Client: The target is a type II toxin-antitoxin system RelE/ParE family toxin from the Telluria group.
Target sequence: MVRWSLAAAKLLAQTLEHIDTQDPGTALIIMQRVQSALDLIVLHPALGTPTTRPGIRWFAIPKTGHLIEYRAGKTGITVTRWARQARRRKG
The binder is a nanobody, numbered straight along its chain.
Starting nanobody: QVQLVEYGGGSVQAGGYLRLSCVASGSISSFYSIGWYRQAPGKERELVASITLLGLTDYADSVKGRFTISRDNAKNTVYLQMNSLKPEDTAVYYCAAARSFRKALTYWGQGTQVTVSS

Co-folded model of the target and the binder:
């Protein structure tokens, strides 16, 4: 089972609305990729990378430019943050 | 070419409950959101509740705490559990689905009557 914090849900909705304004239908594709990632994380809760915050992991959603942070619990996961993976590192 | 069909409407006394079903002819995973709207005689159609592909919900203030929307992708069905019904909930309830944020809801059902007697 997957739950979303109010804050994460609001940020996701803002992102999807913005994307859909530019390219109608892309928001649906993003939602589908997020759902696929969540399905995988539900099966393998330790798949994400640990953060410095106890019990919270992050996972980059393929082909979306975004990541989620989540907390794994007894009956499922809670998505606690939705964030753009837009920072670049010069190498 | 998507058809939405509402079930579960009827008459009930105030304080009662009903559960509405919206059955889609195609996959409900192809929509950004599916929701319930209602229209009482002489009033504008208003949003009651919606649910996205990811399970995120939105409710009108007038129904929060009393109504619950849910989805079952395997049955291509969206449900509205309506508890603690009031006479002001009397309306025709429509299921509607949207494929994007930019467009108004794209597909509409025929509607089902809900009547709450005091």
């Amino acid at each position: 089972m997957v739950r979303w914090s109010l804050a994460a849900a609001k940020l996701l909705a803002q992102t999807l609305e913005h994307i859909d304004t530019q390219d109608p239908g892309t928001a649906l594709i993003i939602m589908q990729r997020v759902q696929s990632a969540l399905d995988l994380i539900v099966l393998h809760p330790a798949l994400g990378t640990p953060t410095t915050r106890p019990g919270i992991r992050w996972f980059a959603i393929p082909k979306t430019g975004h990541l989620i942070e989540y907390r794994a619990g007894k009956t499922g996961i809670t998505v606690t943050r939705w964030a753009r993976q837009a920072r670049r590192r010069k190498g | 070419q998507v058809q939405l069909v509402e079930y579960g409407g009827g008459s009930v006394q105030a304080g009662g409950y009903l559960r509405l079903s919206c059955v889609a002819s195609g996959s409900i995973s192809s929509f950004y959101s599916i929701g319930w709207y209602r229209q009482a005689p002489g009033k504008e159609r208003e949003l009651v509740a919606s649910i996205t592909l990811l399970g995120l919900t939105d409710y009108a203030d007038s129904v929060k705490g009393r109504f619950t929307i849910s989805r079952d992708n395997a049955k291509n069905t969206v449900y509205l559990q309506m508890n603690s019904l009031k006479p002001e909930d009397t309306a025709v309830y429509y299921c509607a689905a949207a494929r994007s944020f930019r467009k108004a809801l794209t597909y509409w059902g025929q509607g089902t009557q809900v009547t709450v007697s005091s």
Every structure and binding effect here is a plausible estimate from a structure prediction model, not a laboratory measurement. The first design combines Leu53→Ser + Leu54→Asp in CDR2 with Phe101→Asn in CDR3. What did the old residues touch, and what happens?

Consultant: The starting nanobody has no confidently modelled pose, so no contacts can be assigned to the old residues. The triple mutant is a poorer predicted binder, and the starting sequence remains the template. The new side chains have no reliable placement either. All three swaps replace nonpolar side chains with polar or charged ones, which may cost the binder grease it needs, but the model shows no contacts to confirm that.

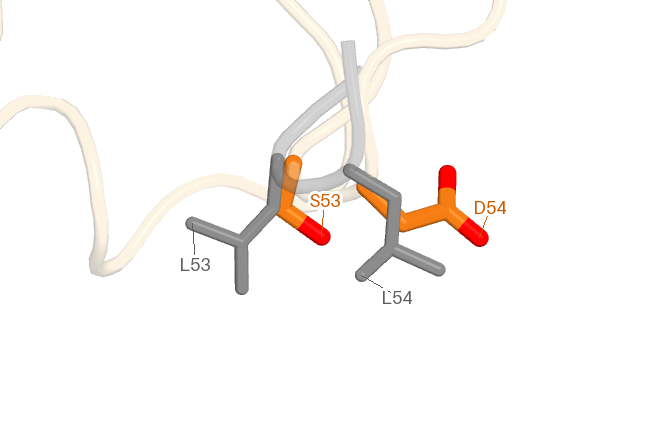
Leu53→Ser and Leu54→Asp in close-up, old side chains gray and new ones orange, with no target residue close enough to be drawn. Here and below, any dashes link polar atoms that lie close in one sampled model; the discussion ignores those that don't recur across predictions.

Client: Next, two neighbours in CDR1 of that same template: Phe31→Leu + Tyr32→Leu. Both aromatic rings give way to smaller aliphatic side chains.

Consultant: Computed binding stays about level, so the template is kept. Neither the old nor the new residues can be placed with confidence, and the contacts offer no explanation.

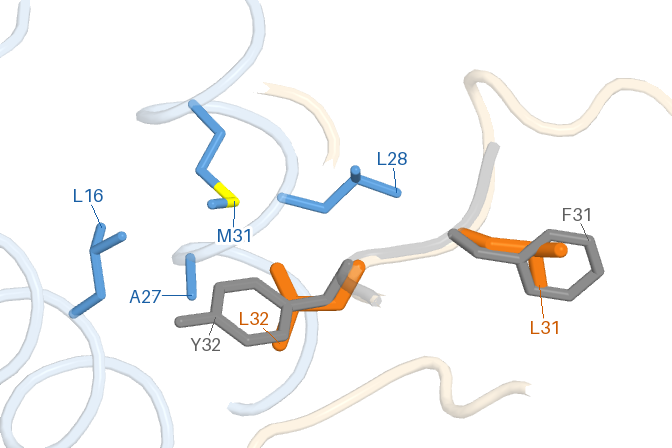
Phe31→Leu and Tyr32→Leu in close-up, with target residues Leu16, Ala27, Leu28 and Met31.

Client: Then Ser30→Ala in CDR1, plus Leu53→Val + Leu54→Phe in CDR2. Everything stays nonpolar or becomes so.

Consultant: Predicted binding is weaker, and the starting sequence is still the template. With no dependable pose before or after, the cause can't be read from contacts. The result does suggest that adding nonpolar character is not enough by itself.

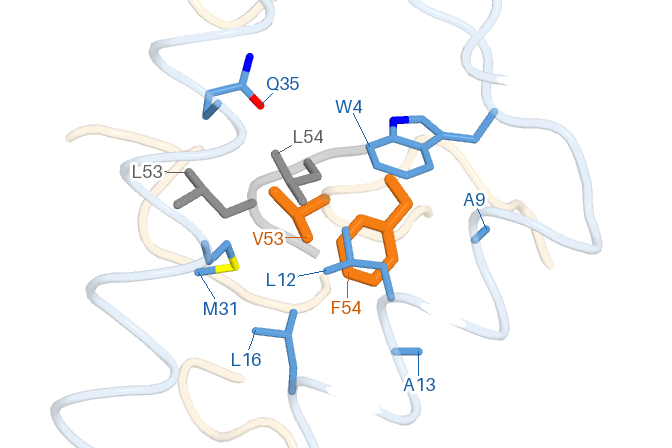
Leu53→Val and Leu54→Phe in close-up, with target residues including Trp4, Leu12, Leu16 and Met31.

Client: What about Ser29→Arg + Tyr32→Phe in CDR1, with Leu56→Phe in CDR2? The old residues still have no assignable contacts.

Consultant: Computed binding goes up, and this design becomes the template. It also brings a usable pose. Arg29 forms a salt bridge with the target's Asp39, and its backbone hydrogen-bonds to Gln32. Phe32 packs against Leu16, Ala27 and Met31, while Phe56 covers Trp4, Ala9 and Leu12. Opposite charges and buried aromatic rings plausibly account for the gain, though the three mutations can't be ranked against each other.

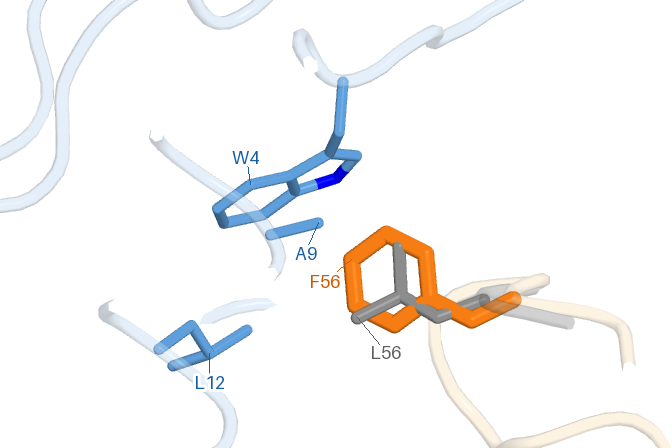
Leu56→Phe in close-up, with target residues Trp4, Ala9 and Leu12.

Client: In this new template, CDR2's Leu54 lies against the target's Met31, Val34 and Gln35, and Phe56 against Trp4, Ala9 and Leu12. The next design is Leu54→Ile + Phe56→Leu.

Consultant: It is expected to be a weaker binder, so the template stands. Ile54 keeps its old contacts and adds Trp4 and Leu12, but Leu56 no longer reaches Leu12. In CDR3, the backbone hydrogen bond from Phe101 to Asp20 also disappears. The smaller, non-aromatic side chain at 56 probably fills the patch less well, although the two mutations arrive together.

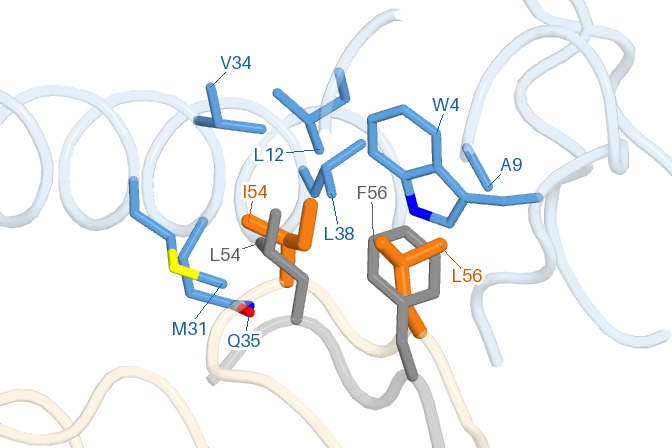
Leu54→Ile and Phe56→Leu in close-up, with target residues including Trp4, Leu12, Met31 and Val34.

Client: Now Leu53→Ile + Phe56→Tyr. Leu53 packs on the target's Met31 and Gln32, and Phe56 holds the Trp4, Ala9 and Leu12 patch. Both swaps look modest on paper.

Consultant: Predicted binding is much weaker, and the template does not change. The confident pose is gone, so there are no new contacts to compare. Tyrosine's hydroxyl may be unwelcome in a nonpolar patch, but isoleucine at 53 could share the blame.

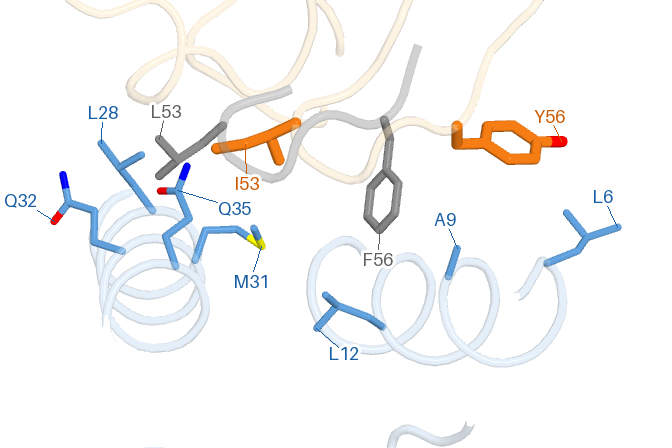
Leu53→Ile and Phe56→Tyr in close-up, with target residues including Ala9, Leu12, Met31 and Gln32.

Client: Phe56→Arg + Ser100→His is a bolder pair. Phe56 has the contacts just described, while Ser100 in CDR3 only grazes the target's Asp20 and Gly25.

Consultant: Computed binding goes down sharply, and the template is retained. Again no reliable pose survives. The likelier reason is a charged arginine facing Trp4, Ala9 and Leu12, which offer it no opposite charge, but histidine's part is not isolated.

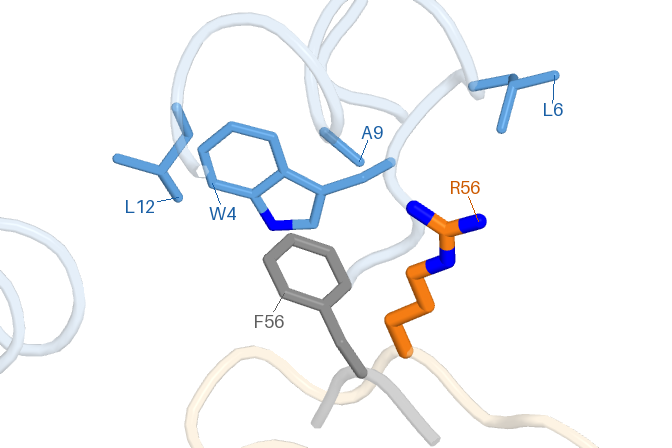
Phe56→Arg in close-up, with target residues Trp4, Leu6, Ala9 and Leu12.

Client: Ser30→Asp in CDR1 + Arg102→Ser in CDR3 comes next. Ser30 lies at the edge of contact with the target's Leu28 and Gln32, and Arg102 packs on Pro24.

Consultant: This design is a better predicted binder and takes over as the template. Asp30 still makes only marginal contact with Leu28 and Gln32, and Ser102 sits lightly near Asp20 and Pro24. If anything, direct packing shrinks, so the contacts don't explain the gain.

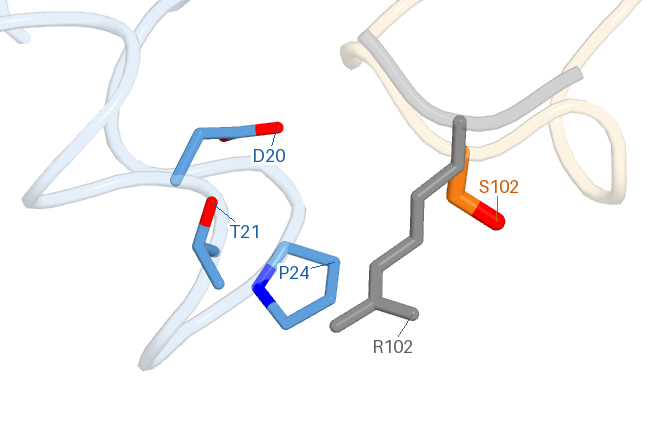
Arg102→Ser in close-up, with target residues Asp20, Thr21 and Pro24.

Client: On the updated template, take Phe32→Tyr + Ser100→Asp. Phe32 packs on the target's Ala27, Leu28 and Met31, and Ser100 now rests on Pro24.

Consultant: Predicted binding is weaker, so the mutations are not carried forward. Tyr32 still packs, on Leu16, Ala27 and Met31, but Asp100 lies close to the target's Asp20. Elsewhere, Thr52 loses Met31 and Arg99 loses Leu28. Repulsion between the two acidic residues is a reasonable suspect.

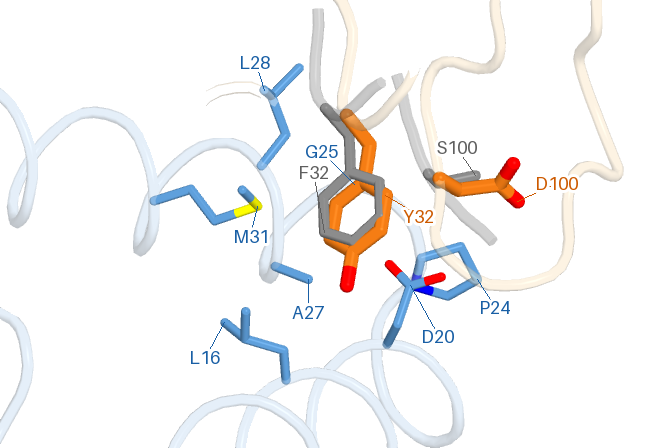
Phe32→Tyr and Ser100→Asp in close-up, with target residues including Leu16, Asp20, Pro24 and Met31.

Client: Leu53→Ser + Ser100→Tyr removes a nonpolar side chain from CDR2 and adds a large one to CDR3. The old contacts are Met31 and Gln32 for Leu53, and Pro24 for Ser100.

Consultant: It is expected to be a far weaker binder, and the template holds. The pose is no longer confident. Serine cannot replace leucine's nonpolar packing, and tyrosine may be too bulky for the space serine occupied; the model doesn't separate the two.

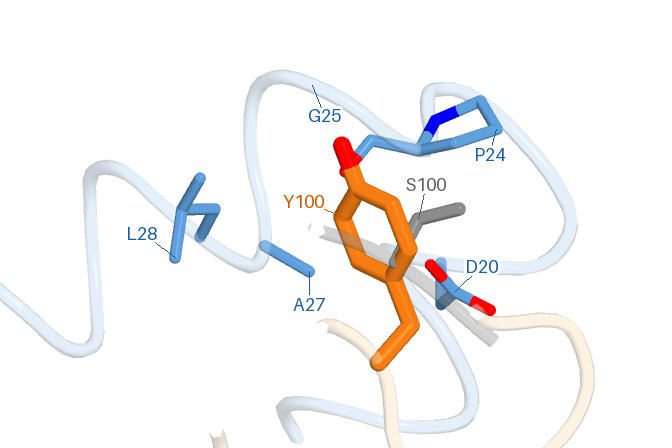
Ser100→Tyr in close-up, with target residues including Asp20, Pro24, Ala27 and Leu28.

Client: A triple: Asp30→Phe + Leu53→Val + Phe56→Leu. Asp30 touches Leu28 and Gln32 only marginally, Leu53 packs on Met31 and Gln32, and Phe56 on Trp4, Ala9 and Leu12.

Consultant: Computed binding falls a long way, leaving the template in place. None of the new side chains can be placed confidently. Valine and leucine are both smaller than what they replace, so lost packing is a fair guess, with the effect of Phe30 unknown.

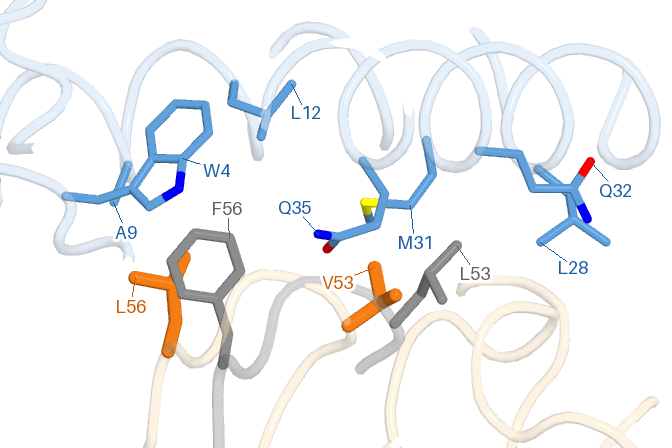
Leu53→Val and Phe56→Leu in close-up, with target residues including Trp4, Leu12, Met31 and Gln32.

Client: Leu54→Ile returns, this time with Arg99→Leu in CDR3. Leu54 packs on Met31, Val34 and Gln35, and Arg99 on Leu28.

Consultant: This is a much poorer predicted binder, and the template stays. No trustworthy pose remains to show why. Isoleucine is as greasy as leucine but differently shaped, which may matter at 54; the change at 99 could matter as much.

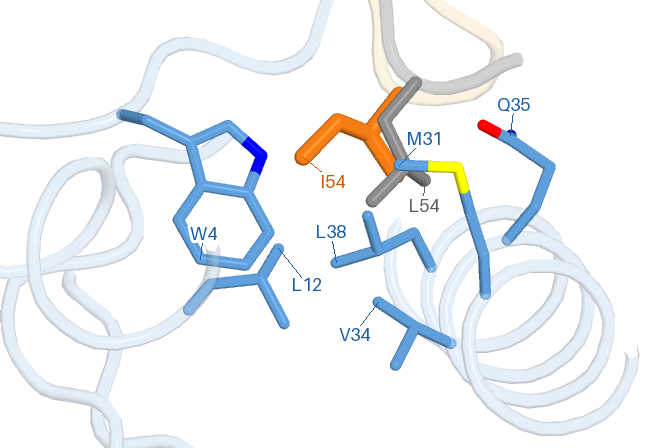
Leu54→Ile in close-up, with target residues including Trp4, Leu12, Met31 and Val34.

Client: Arg29→Ser + Leu53→Tyr would undo the salt bridge to the target's Asp39. Arg29's backbone also hydrogen-bonds to Gln32, and Leu53 packs on Met31 and Gln32.

Consultant: Predicted binding drops heavily, so both original residues are kept. The confident pose is lost. Serine has no charge to offer Asp39, a likely contributor, though the larger, more polar tyrosine at 53 may also hurt.

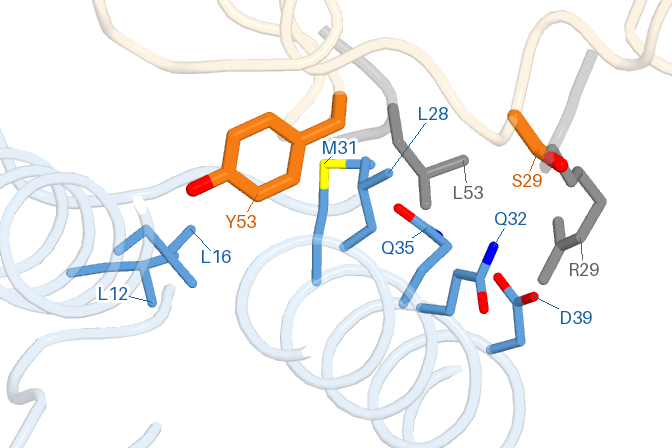
Leu53→Tyr and Arg29→Ser in close-up, with target residues including Leu28, Met31, Gln32 and Asp39.

Client: Turn to CDR3 with Phe101→Arg + Leu105→Pro. Phe101 packs on the target's Glu17 and Asp20 and hydrogen-bonds to Asp20 through its backbone. Leu105 has no steady contact with the target.

Consultant: Predicted binding is stronger, and this design is the new template. Arg101 keeps both packing contacts and the backbone hydrogen bond, while Ser102 gains a hydrogen bond to Asp20. Arg99 loses its packing on Leu28, and Pro105 stays clear of the target. A positive charge beside two acidic residues probably helps, but proline's share is unknown.

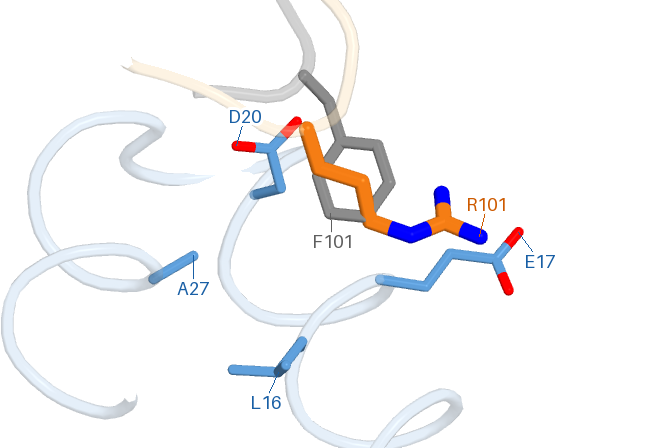
Phe101→Arg in close-up, with target residues Leu16, Glu17, Asp20 and Ala27.

Client: With that template, try Phe32→Leu + Leu54→Pro. Phe32 packs on Leu16, Ala27, Leu28 and Met31, and Leu54 on Met31, Val34 and Gln35.

Consultant: Computed binding goes down by a large margin, and the template is unchanged. The pose loses its confidence. Both replacements are smaller, so poorer filling of the nonpolar surface is plausible, without showing which matters more.

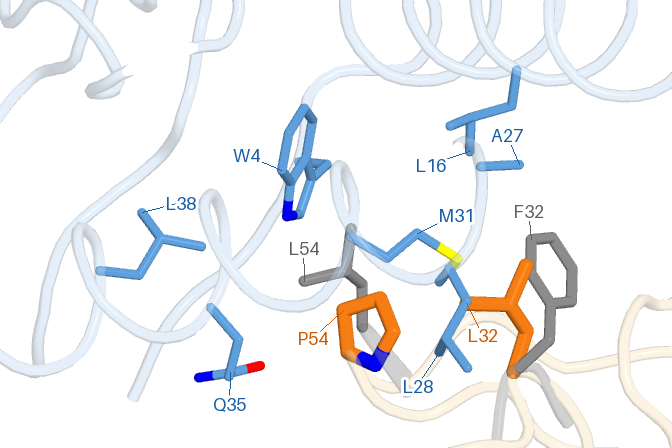
Phe32→Leu and Leu54→Pro in close-up, with target residues including Leu16, Ala27, Met31 and Gln35.

Client: And Gly55→Ser + Arg99→Val? Gly55 makes no steady contact with the target, and Arg99 has only a marginal one with Leu28.

Consultant: Predicted binding is practically unchanged, so the template remains. Ser55 also makes no steady contact, and Val99 lies loosely near Pro24 and Leu28. Phe32 loses Ala27. Two positions with so little contact probably have little to give or lose.

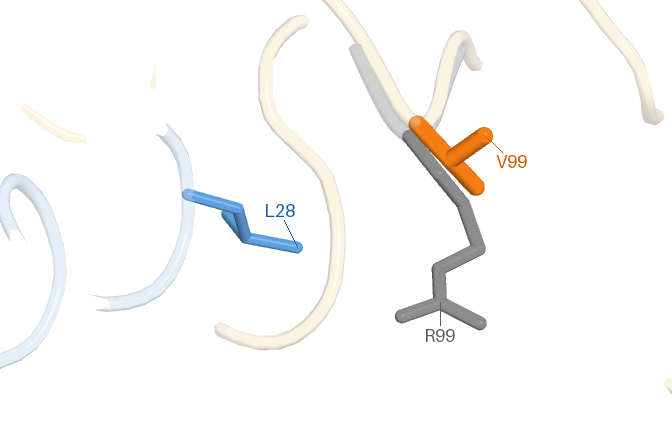
Arg99→Val in close-up, with target residue Leu28.

Client: Phe31→Leu + Phe56→Leu changes two aromatic residues. Phe31 merely brushes the target's Leu28, whereas Phe56 packs on Trp4, Ala9 and Leu12.

Consultant: It is expected to be a far weaker binder and is not adopted. Leu31 brushes Leu28 just as before, while Leu56 keeps Ala9 and Leu12 but loses Trp4. Asp30 gains a hydrogen bond to Gln32, and Arg101 a salt bridge with Glu17, yet neither rescues the prediction. Losing the aromatic ring beside Trp4 is the likeliest cause, though the contacts alone hardly explain so large a drop.

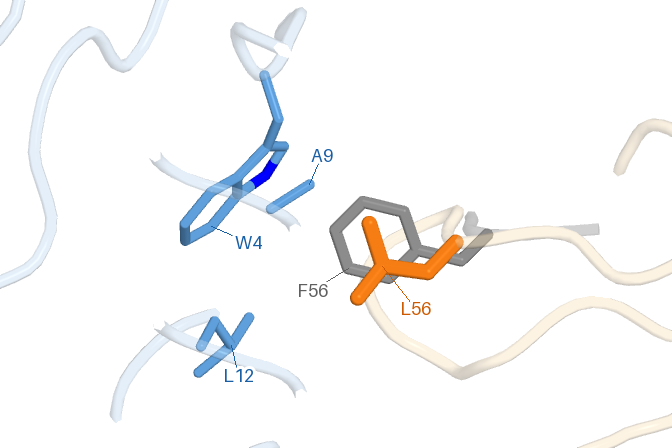
Phe56→Leu in close-up, with target residues Trp4, Ala9 and Leu12.

Client: That was the last trial. Which design comes out on top, and what does this target want from a binder?

Consultant: The best is the template set by Phe101→Arg + Leu105→Pro, which also carries Ser29→Arg, Ser30→Asp, Tyr32→Phe, Leu56→Phe and Arg102→Ser. Its predicted binding is far stronger than the starting nanobody's, with moderate confidence in the modelled interface.
Final sequence: QVQLVEYGGGSVQAGGYLRLSCVASGSIRDFFSIGWYRQAPGKERELVASITLLGFTDYADSVKGRFTISRDNAKNTVYLQMNSLKPEDTAVYYCAAARSRSKAPTYWGQGTQVTVSS

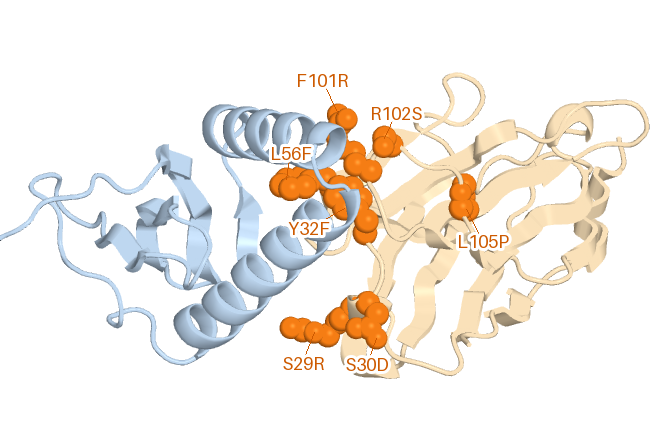
The whole final complex, with the target pale blue, the binder pale orange and the side chains that differ from the start shown as orange spheres.

Consultant: The predictions favor a nonpolar core with charge matched around it. Position 56 wants phenylalanine against the target's Trp4, Ala9 and Leu12: leucine, tyrosine and arginine all appear in weaker predicted designs. Position 32 also favors phenylalanine, over Leu16, Ala27, Leu28 and Met31. Leucines suit 53 and 54, which cover Met31, Gln32, Val34 and Gln35; even close relatives there accompany losses.

Arginine at 29 suits Asp39, and at 101 it suits Glu17 and Asp20, where Ser102 adds hydrogen bonds. Keep position 100 small and uncharged: histidine, aspartate and tyrosine all coincide with weaker predictions, and an acid there faces Asp20. Positions 55 and 99 seem more forgiving, although leucine at 99 appears in a poor pair.

Avoid charge against the Trp4 patch, and avoid trimming the side chains that fill the core. Since every design changes at least two residues, these are well-supported leanings at 56 and looser ones elsewhere.